The starting design was an antibody Fv that sat against an acidic loop and the adjoining helices of an acyl carrier protein from Roseobacteraceae. Nothing was measured in the lab: every structure and outcome here was computed.

Target: MTESEVWQRLTSVFQDVFEDDEITLSPETTAEAIEDWDSLTNIQLLIAIEKAFPGLQFSTGEVANLQNVGDLVSAIIKRVAT

Starting design: VH: EVQLVESGGGLVKPGGSLRLSCAASGFTLSDFPTHWVRQTPEKRLEWVATIDVVNDKKYFPDSVKGRFTISRDNAKNSLYLQMNSLRAEDTAVYYCARGYFDTELLGFVGMDVWGQGTTVTVSS VL: DIVMTQTPLSLSVTPGQPASISCKSSQRLLKNNGNNYLNWYLQKPGQSPQLLIYYASNRFSGVPDRFSGSGSGTDFTLKISRVEAEDVGVYYCMQERRRPYTFGGGTKVEIK

Modelled complex:
């Protein structure tokens, strides 16, 4: 998958999980940028991301160590490329 | 044994301030979203604060927003509710509660551990 | 804010008989992930609330199977198939679909 395809698919995942089709993502986006991003929705994101990128698996601790969405995209690219 | 114990309740005049404490034992408080829930004299339950584990994000209903703050001291494994500009309608038993982690759903939902409560009375 | 309406306000039940409690929400509690964000709590006399049911129908650990939750969207029901003396107290529904999290007004269950 291209990085652009990862960004597009990930944006759709965020919009679905937060039920807000106006969400846009940038490499700097953190949980502070999205009001409803909390421990519950973080788990919902993990599940939805794993469904959107077959073969991808994250632990809850692994996602918590990512500082922003840019790091998340990099982690996805690494795992789906192999 | 997993336990939460509240303290710091008392009688206070309108406009006053009070700080509630909640000591956790048997688990690490910072691993769970934690909440304050109050029960009015009419036995209604009202959610009043959450501190979440994601970026320690804090949430409040409009009825207390700007007057109440929530914090956690990890070294003491304790949760605090600072209540300012108290009003008669803040009179309640205040519970702290821990978010429930469901291992099958891999998520936090509901509140599985509650303390015994501490009583706050706001009266002139 | 999502208003949670419980009926009845109180129940008086003969031991061994069933009980049914209704909880209606002013907005749908179903999220896109297929879960209804509705919980049930019991507060026994002199005690703090305890979790009974989460996601509308999942029994919390240690809750007897005589308790069951059902419903979806805006209409939810808690059933006790055979009420026992230890089931006395006030039952509350609570929604976590949207902040502020809100509780129903409670249903008092007593033995007659």
């Amino acid at each position: 998958m291209t990085e652009s395809e990862v960004w597009q698919r990930l944006t759709s995942v965020f919009q679905d999980v937060f039920e807000d089709d106006e969400i846009t993502l940038s490499p700097e986006t953190t949980a502070e940028a999205i009001e409803d991003w909390d421990s519950l929705t973080n788990i919902q994101l993990l599940i939805a991301i794993e469904k959107a990128f077959p073969g991808l698996q994250f632990s809850t601790g692994e996602v918590a160590n990512l500082q922003n969405v840019g790091d998340l995209v990099s982690a996805i690219i690494k795992r789906v490329a192999t | 044994e997993v336990q939460l114990v509240e303290s710091g309740g008392g009688l206070v005049k309108p406009g006053g301030s009070l700080r509630l404490s909640c000591a956790a034992s048997g688990f690490t408080l910072s691993d769970f979203p934690t909440h304050w829930v109050r029960q009015t004299p009419e036995k209604r339950l009202e959610w009043v604060a959450t501190i979440d584990v994601v970026n320690d994000k804090k949430y409040f209903p409009d009825s207390v927003k700007g007057r109440f703050t929530i914090s956690r001291d990890n070294a003491k494994n304790s949760l605090y509710l600072q209540m300012n500009s108290l009003r008669a309608e803040d009179t309640a038993v205040y519970y702290c509660a821990r978010g429930y982690f469901d291992t099958e759903l891999l998520g936090f939902v509901g509140m599985d551990v509650w303390g015994q409560g501490t009583t706050v009375t706001v009266s002139s | 804010d999502i208003v949670m309406t419980q009926t009845p306000l109180s129940l008086s039940v003969t031991p061994g008989q069933p009980a049914s409690i209704s909880c209606k929400s002013s907005q749908r509690l179903l999220k896109n992930n297929g879960n209804n964000y509705l919980n049930w709590y019991l507060q026994k006399p002199g005690q703090s609330p305890q979790l009974l049911i989460y996601y509308a129908s999942n029994r919390f650990s240690g809750v007897p199977d005589r308790f069951s939750g059902s419903g979806s969207g805006t209409d939810f029901t808690l059933k006790i198939s055979r009420v026992e003396a230890e089931d006395v107290g006030v039952y509350y529904c609570m929604q976590e679909r949207r902040r502020p999290y809100t509780f129903g007004g409670g249903t008092k269950v007593e033995i007659k």

Numbering runs sequentially along each chain, not by an antibody scheme. Binder residues carry VH or VL, and all others belong to the target.

CDR-H2 lay along the target from A31 to S39. VH K57 and VH Y59 hydrogen-bonded to the backbone there, while VH D52 and VH V54 rested against D38 and S39. From CDR-H3, VH F108 also met S39. CDR-L1 reached D16, E19, L40 and Q44, and in CDR-L3, VL R97 and VL R98 formed salt bridges with E19 while VL R99 paired with D38.

## VH N55H

According to the structural model, VH N55H left binding essentially unaffected. The asparagine had only grazed target A31 and E32, and the histidine ring settled against both. The closer fit brought no evident benefit, so the starting design remained the baseline.

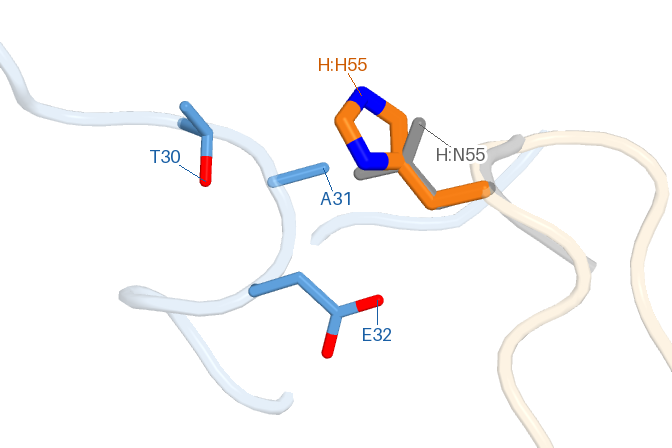
VH N55H beside target T30, A31 and E32, with the old side chain in gray, the new one in orange and target residues in blue. Dashes in these pictures mark polar contacts in a single prediction; the text counts only contacts that most of the models share.

## VH K57V

With VH K57V, the binder was predicted to grip the target far worse. The lysine had lain against A31 and hydrogen-bonded to the backbone of A31, I34, E35 and W37. Valine is short and has no side-chain donor to offer those carbonyls, which probably explains the loss, although the variant could not be placed reliably on the target.

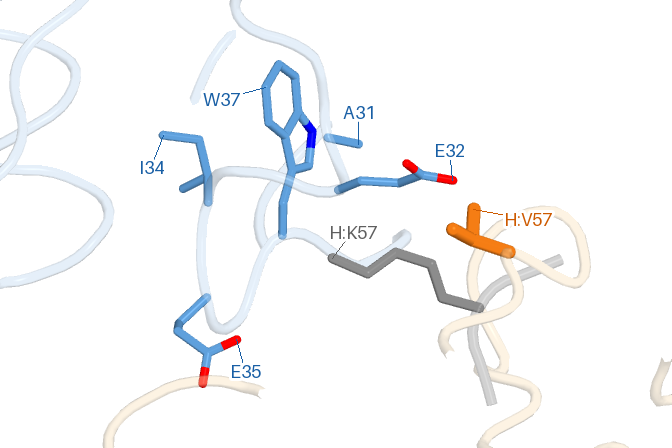
VH K57V with target A31, E32, I34, E35 and W37.

## VL K31E and VL R97K

The computed binding outlook for VL K31E with VL R97K was strongly negative. VL K31 had hydrogen-bonded to Q44, and VL R97 had paired with E19. No trustworthy arrangement emerged for the variant. A glutamate may have been repelled by this acidic surface, and lysine may not have matched the arginine's reach, but the two effects could not be separated.

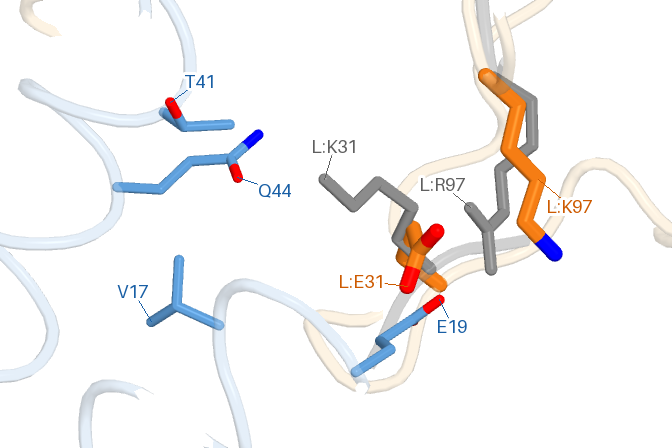
VL K31E and VL R97K laid onto the baseline pose, near target V17, E19, T41 and Q44.

## VH Y59V and VL R99G

When VH Y59V and VL R99G were tried together, modelled binding dropped sharply. The tyrosine had bonded to the E35 backbone and leaned on E35 and D38, while the arginine had formed a salt bridge with D38. Neither replacement has a side chain capable of those polar contacts. The pair plausibly loosened the hold on the acidic loop from both chains, though the resulting complex was too uncertain to inspect.

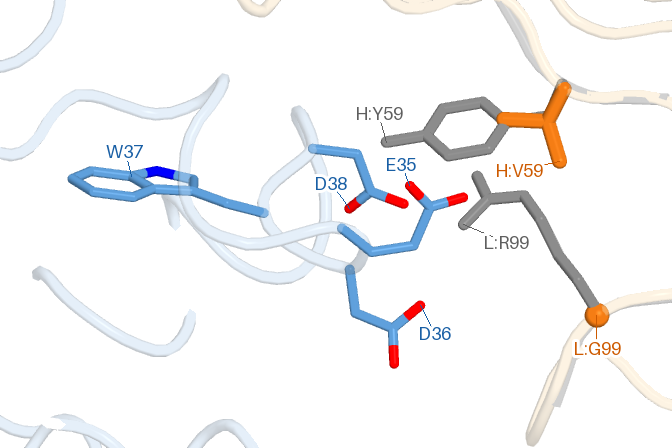
VH Y59V and VL R99G laid onto the baseline pose, with target E35, D36, W37 and D38.

## VL Y101K

With VL Y101K in place, predicted binding stayed about level. This CDR-L3 tyrosine had only brushed D38, and the lysine found no consistent partner. Nearby, VL K31 and VL N32 gained contacts with E19 and VL R99 bonded to the E35 backbone, while VL R98 lost its salt bridge to E19. The gains and the loss may have cancelled, and the change was not kept.

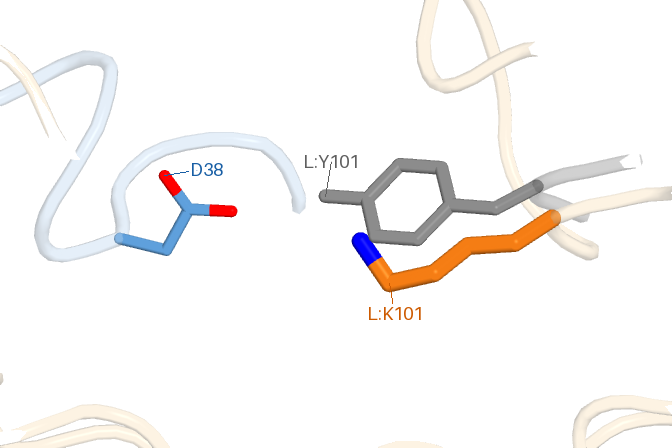
VL Y101K next to target D38.

## VH V54Y and VL K31N

By the model's account, VH V54Y with VL K31N decreased binding. The valine had fitted against D38 and S39, where a tyrosine might be too bulky. Asparagine removed the lysine's positive charge and might fall short of Q44. Without a dependable structure for the variant, either explanation remained possible, and the baseline stood.

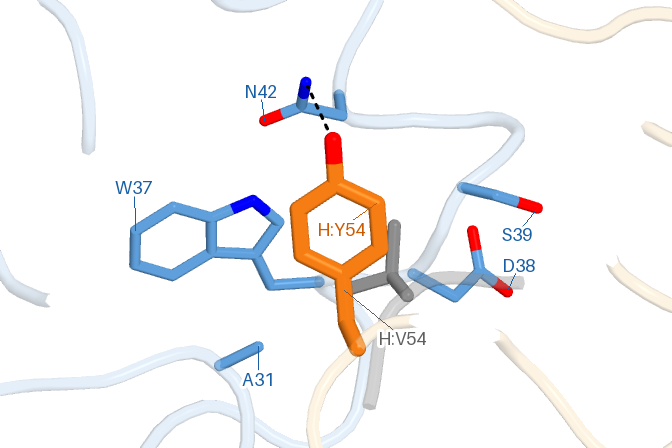
VH V54Y among target A31, W37, D38, S39 and N42.

## VL K31R

With VL K31R, the Fv was predicted to grip the target better. The lysine's hydrogen bond to Q44 gave way to a salt bridge between the arginine and D36. Arginine keeps the positive charge but spreads it over a broader group with a longer reach, which may have suited the acidic loop.

The surroundings shifted too. VH K57 came against E32 and VL N33 against Q44, while VL Y37 let go of L40 and Q44, and VL R98 lost its bridge to E19. This variant became the baseline.

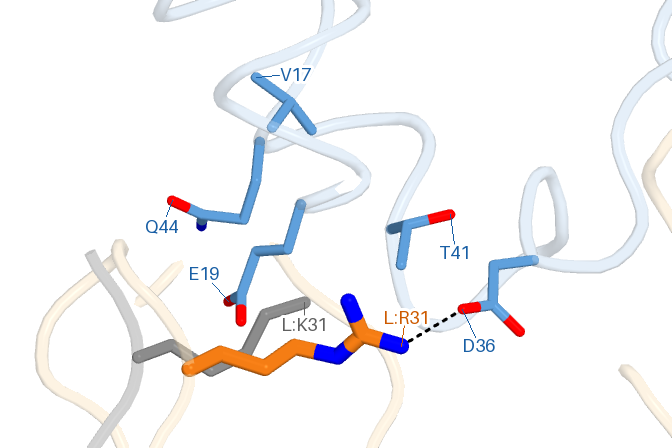
VL K31R with target V17, E19, D36, T41 and Q44.

## VH V54I and VL N32L

For VH V54I with VL N32L, the predicted effect on binding was negative. Isoleucine kept the valine's contacts with D38 and N42 and traded W37 for S39. Leucine stayed against E19 but gave up the asparagine's hydrogen bonds to the side chain and backbone of D16. That loss seemed the likelier cause, although neither change was tested alone. VL Y37 recovered L40 and Q44, and VH Y59 gained a bond to the W37 backbone, but VL N33 lost Q44. Neither change was kept.

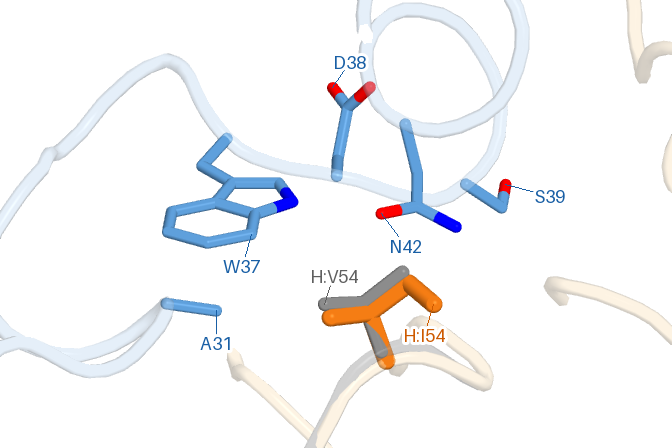
VH V54I beside target W37, D38, S39 and N42.

## VH D52Y

VH D52Y was tried next, and binding dropped steeply in the model. The aspartate had sat against D38 and S39, hydrogen-bonding to both the backbone and the hydroxyl of S39. Its nearness to the like charge of D38 looked unfavorable, but a small carboxylate is well suited to accepting hydrogen bonds at the start of a helix. Tyrosine probably could not reproduce that geometry, and no convincing complex was obtained.

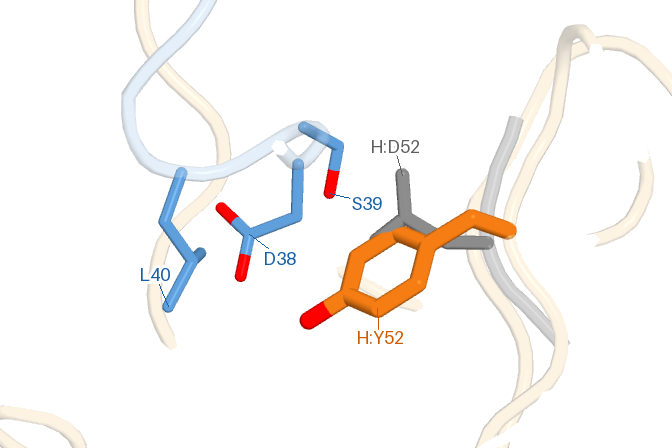
VH D52Y laid onto the baseline pose, against target D38, S39 and L40.

## VH G107Y and VH F108W

With VH G107Y and VH F108W in CDR-H3, predicted binding rose. The tyrosine only skimmed I43, as the glycine had, while the tryptophan lay against L40 in place of the phenylalanine's contact with S39. VH L106 also gained I47, and VL Y37 returned to L40. Better coverage of the helix's hydrophobic face was a reasonable explanation, though the credit belonged to the pair. Both changes entered the baseline.

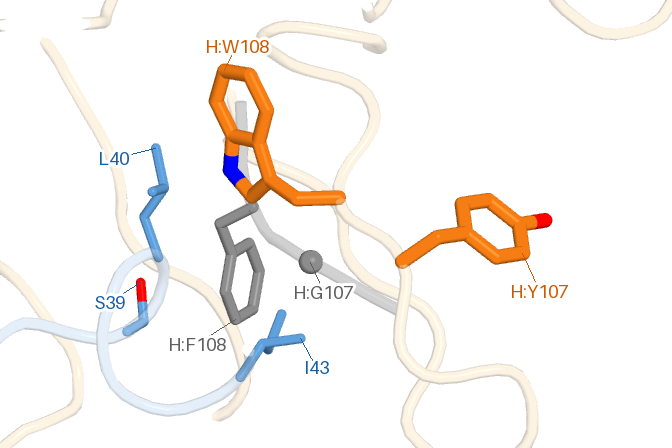
VH G107Y and VH F108W with target S39, L40 and I43.

## VH T103Y and VL N33D

According to the model, VH T103Y with VL N33D increased binding. The threonine had touched T60, whereas the tyrosine lay against N42, I43, L46 and V63 and hydrogen-bonded to N42. An aromatic ring with a polar tip suits such a largely hydrophobic patch. The aspartate may also have contributed, contacting I47 where the asparagine had met Q44.

VH W108 added S39, and VL R98 regained its bridge to E19. VL R31 exchanged its D36 salt bridge for contact with Q44, and VL N32 released E19. Both changes were carried forward.

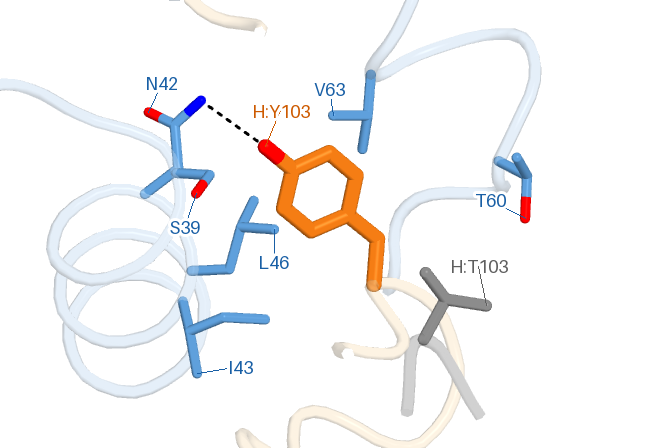
VH T103Y among target N42, I43, L46, T60 and V63.

## VH D52H and VH V53T

With VH D52H and VH V53T, the binder was expected to hold the target far less well. VH V53 had made only glancing contact with S39, so suspicion fell mainly on losing the aspartate's hydrogen bonds to that residue. This remained an inference, since the changes came together and the variant's position on the target was unresolved.

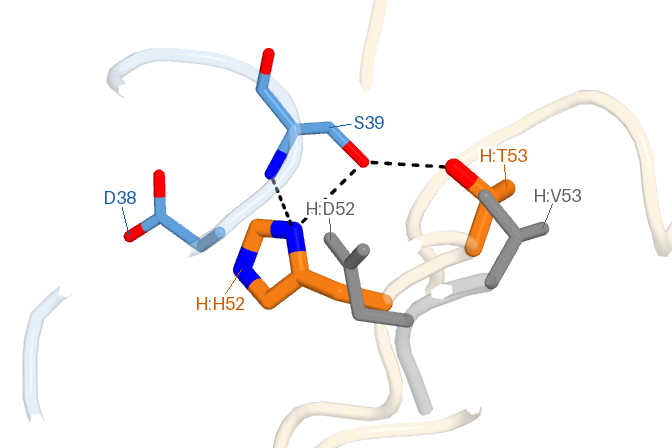
VH D52H and VH V53T beside target D38 and S39.

## VH K57R and VL R99H

The modelled binding outlook for VH K57R with VL R99H was strongly negative. The new arginine kept the lysine's backbone partners and added E32. The histidine, however, scarcely reached D38, where VL R99 had formed salt bridges with both D36 and D38. Histidine is shorter and mostly neutral, so lost charge pairing was the likeliest cause. VH Y103 also lost its hold on N42, amid smaller shifts at VH V54 and VL N32, and a cost from VH K57R could not be excluded.

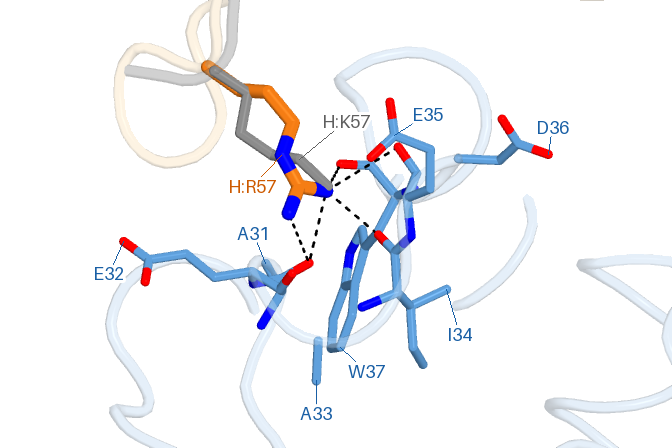
VH K57R along the target stretch from A31 to W37.

## VH D52Y on the updated baseline

When VH D52Y was tried with the newer CDR-H3 and CDR-L1 changes present, predicted binding again dropped sharply. The aspartate had still been bonded to S39, and the tyrosine variant again lacked a credible placement. The added contacts along the helix apparently could not compensate.

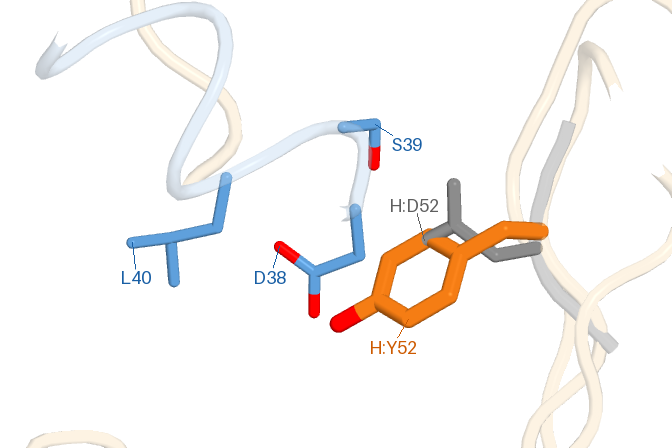
VH D52Y laid onto the updated baseline's pose, with target D38, S39 and L40.

## VH D52R and VH V54L

With VH D52R and VH V54L in place, computed binding fell a long way. Both original residues had rested on D38 and S39. Arginine might seem a natural partner for D38, but its side chain cannot accept the hydrogen bonds the aspartate took from S39, and leucine may have added crowding. The structure was too uncertain to confirm either idea, and the baseline was unchanged.

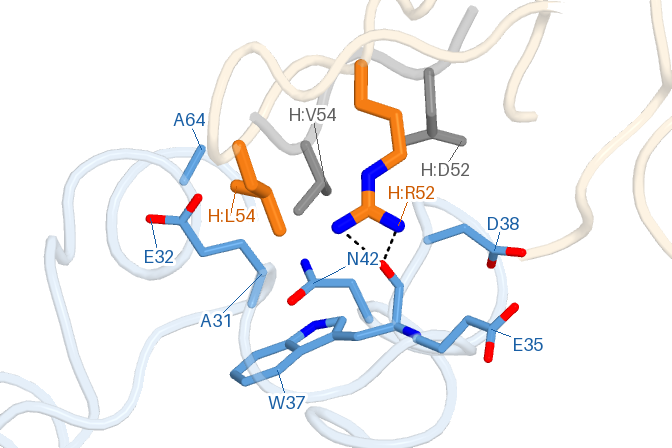
VH D52R and VH V54L near target E35, W37, D38 and N42.

## The best design and what the target favors

The best design carried VH T103Y, VH G107Y, VH F108W, VL K31R and VL N33D. Its predicted binding was far better than the start's, although the modelled interface was only moderately confident.

Final design: VH: EVQLVESGGGLVKPGGSLRLSCAASGFTLSDFPTHWVRQTPEKRLEWVATIDVVNDKKYFPDSVKGRFTISRDNAKNSLYLQMNSLRAEDTAVYYCARGYFDYELLYWVGMDVWGQGTTVTVSS VL: DIVMTQTPLSLSVTPGQPASISCKSSQRLLRNDGNNYLNWYLQKPGQSPQLLIYYASNRFSGVPDRFSGSGSGTDFTLKISRVEAEDVGVYYCMQERRRPYTFGGGTKVEIK

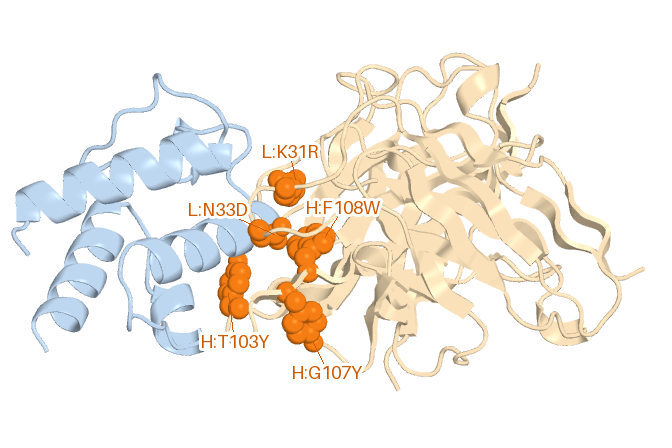
The whole final complex, with the target in pale blue, the binder in pale orange and side chains that differ from the start as orange spheres.

Around the acidic loop, the predictions favored precise polar contacts. The clearest cases were aspartate at VH 52, bonding to S39, and lysine at VH 57, reaching the backbone from A31 to W37. Arginine was preferred to lysine at VL 31, although its partners shifted between designs. Paired changes gave less direct support for arginines at VL 99 and VL 97, facing D36, D38 and E19, and for tyrosine at VH 59, asparagine at VL 32 and a compact valine at VH 54.

Along the helical face formed by L40, I43, L46 and I47, the predictions favored broader hydrophobic coverage, with tyrosine at VH 103 and tryptophan at VH 108 flanking VH L106. Each of those aromatics arrived with a companion change.

The predictions argued against replacing VH D52 merely because it lies near another acid, shortening the side chains that reach the loop backbone, or removing positive charge opposite the target's carboxylates.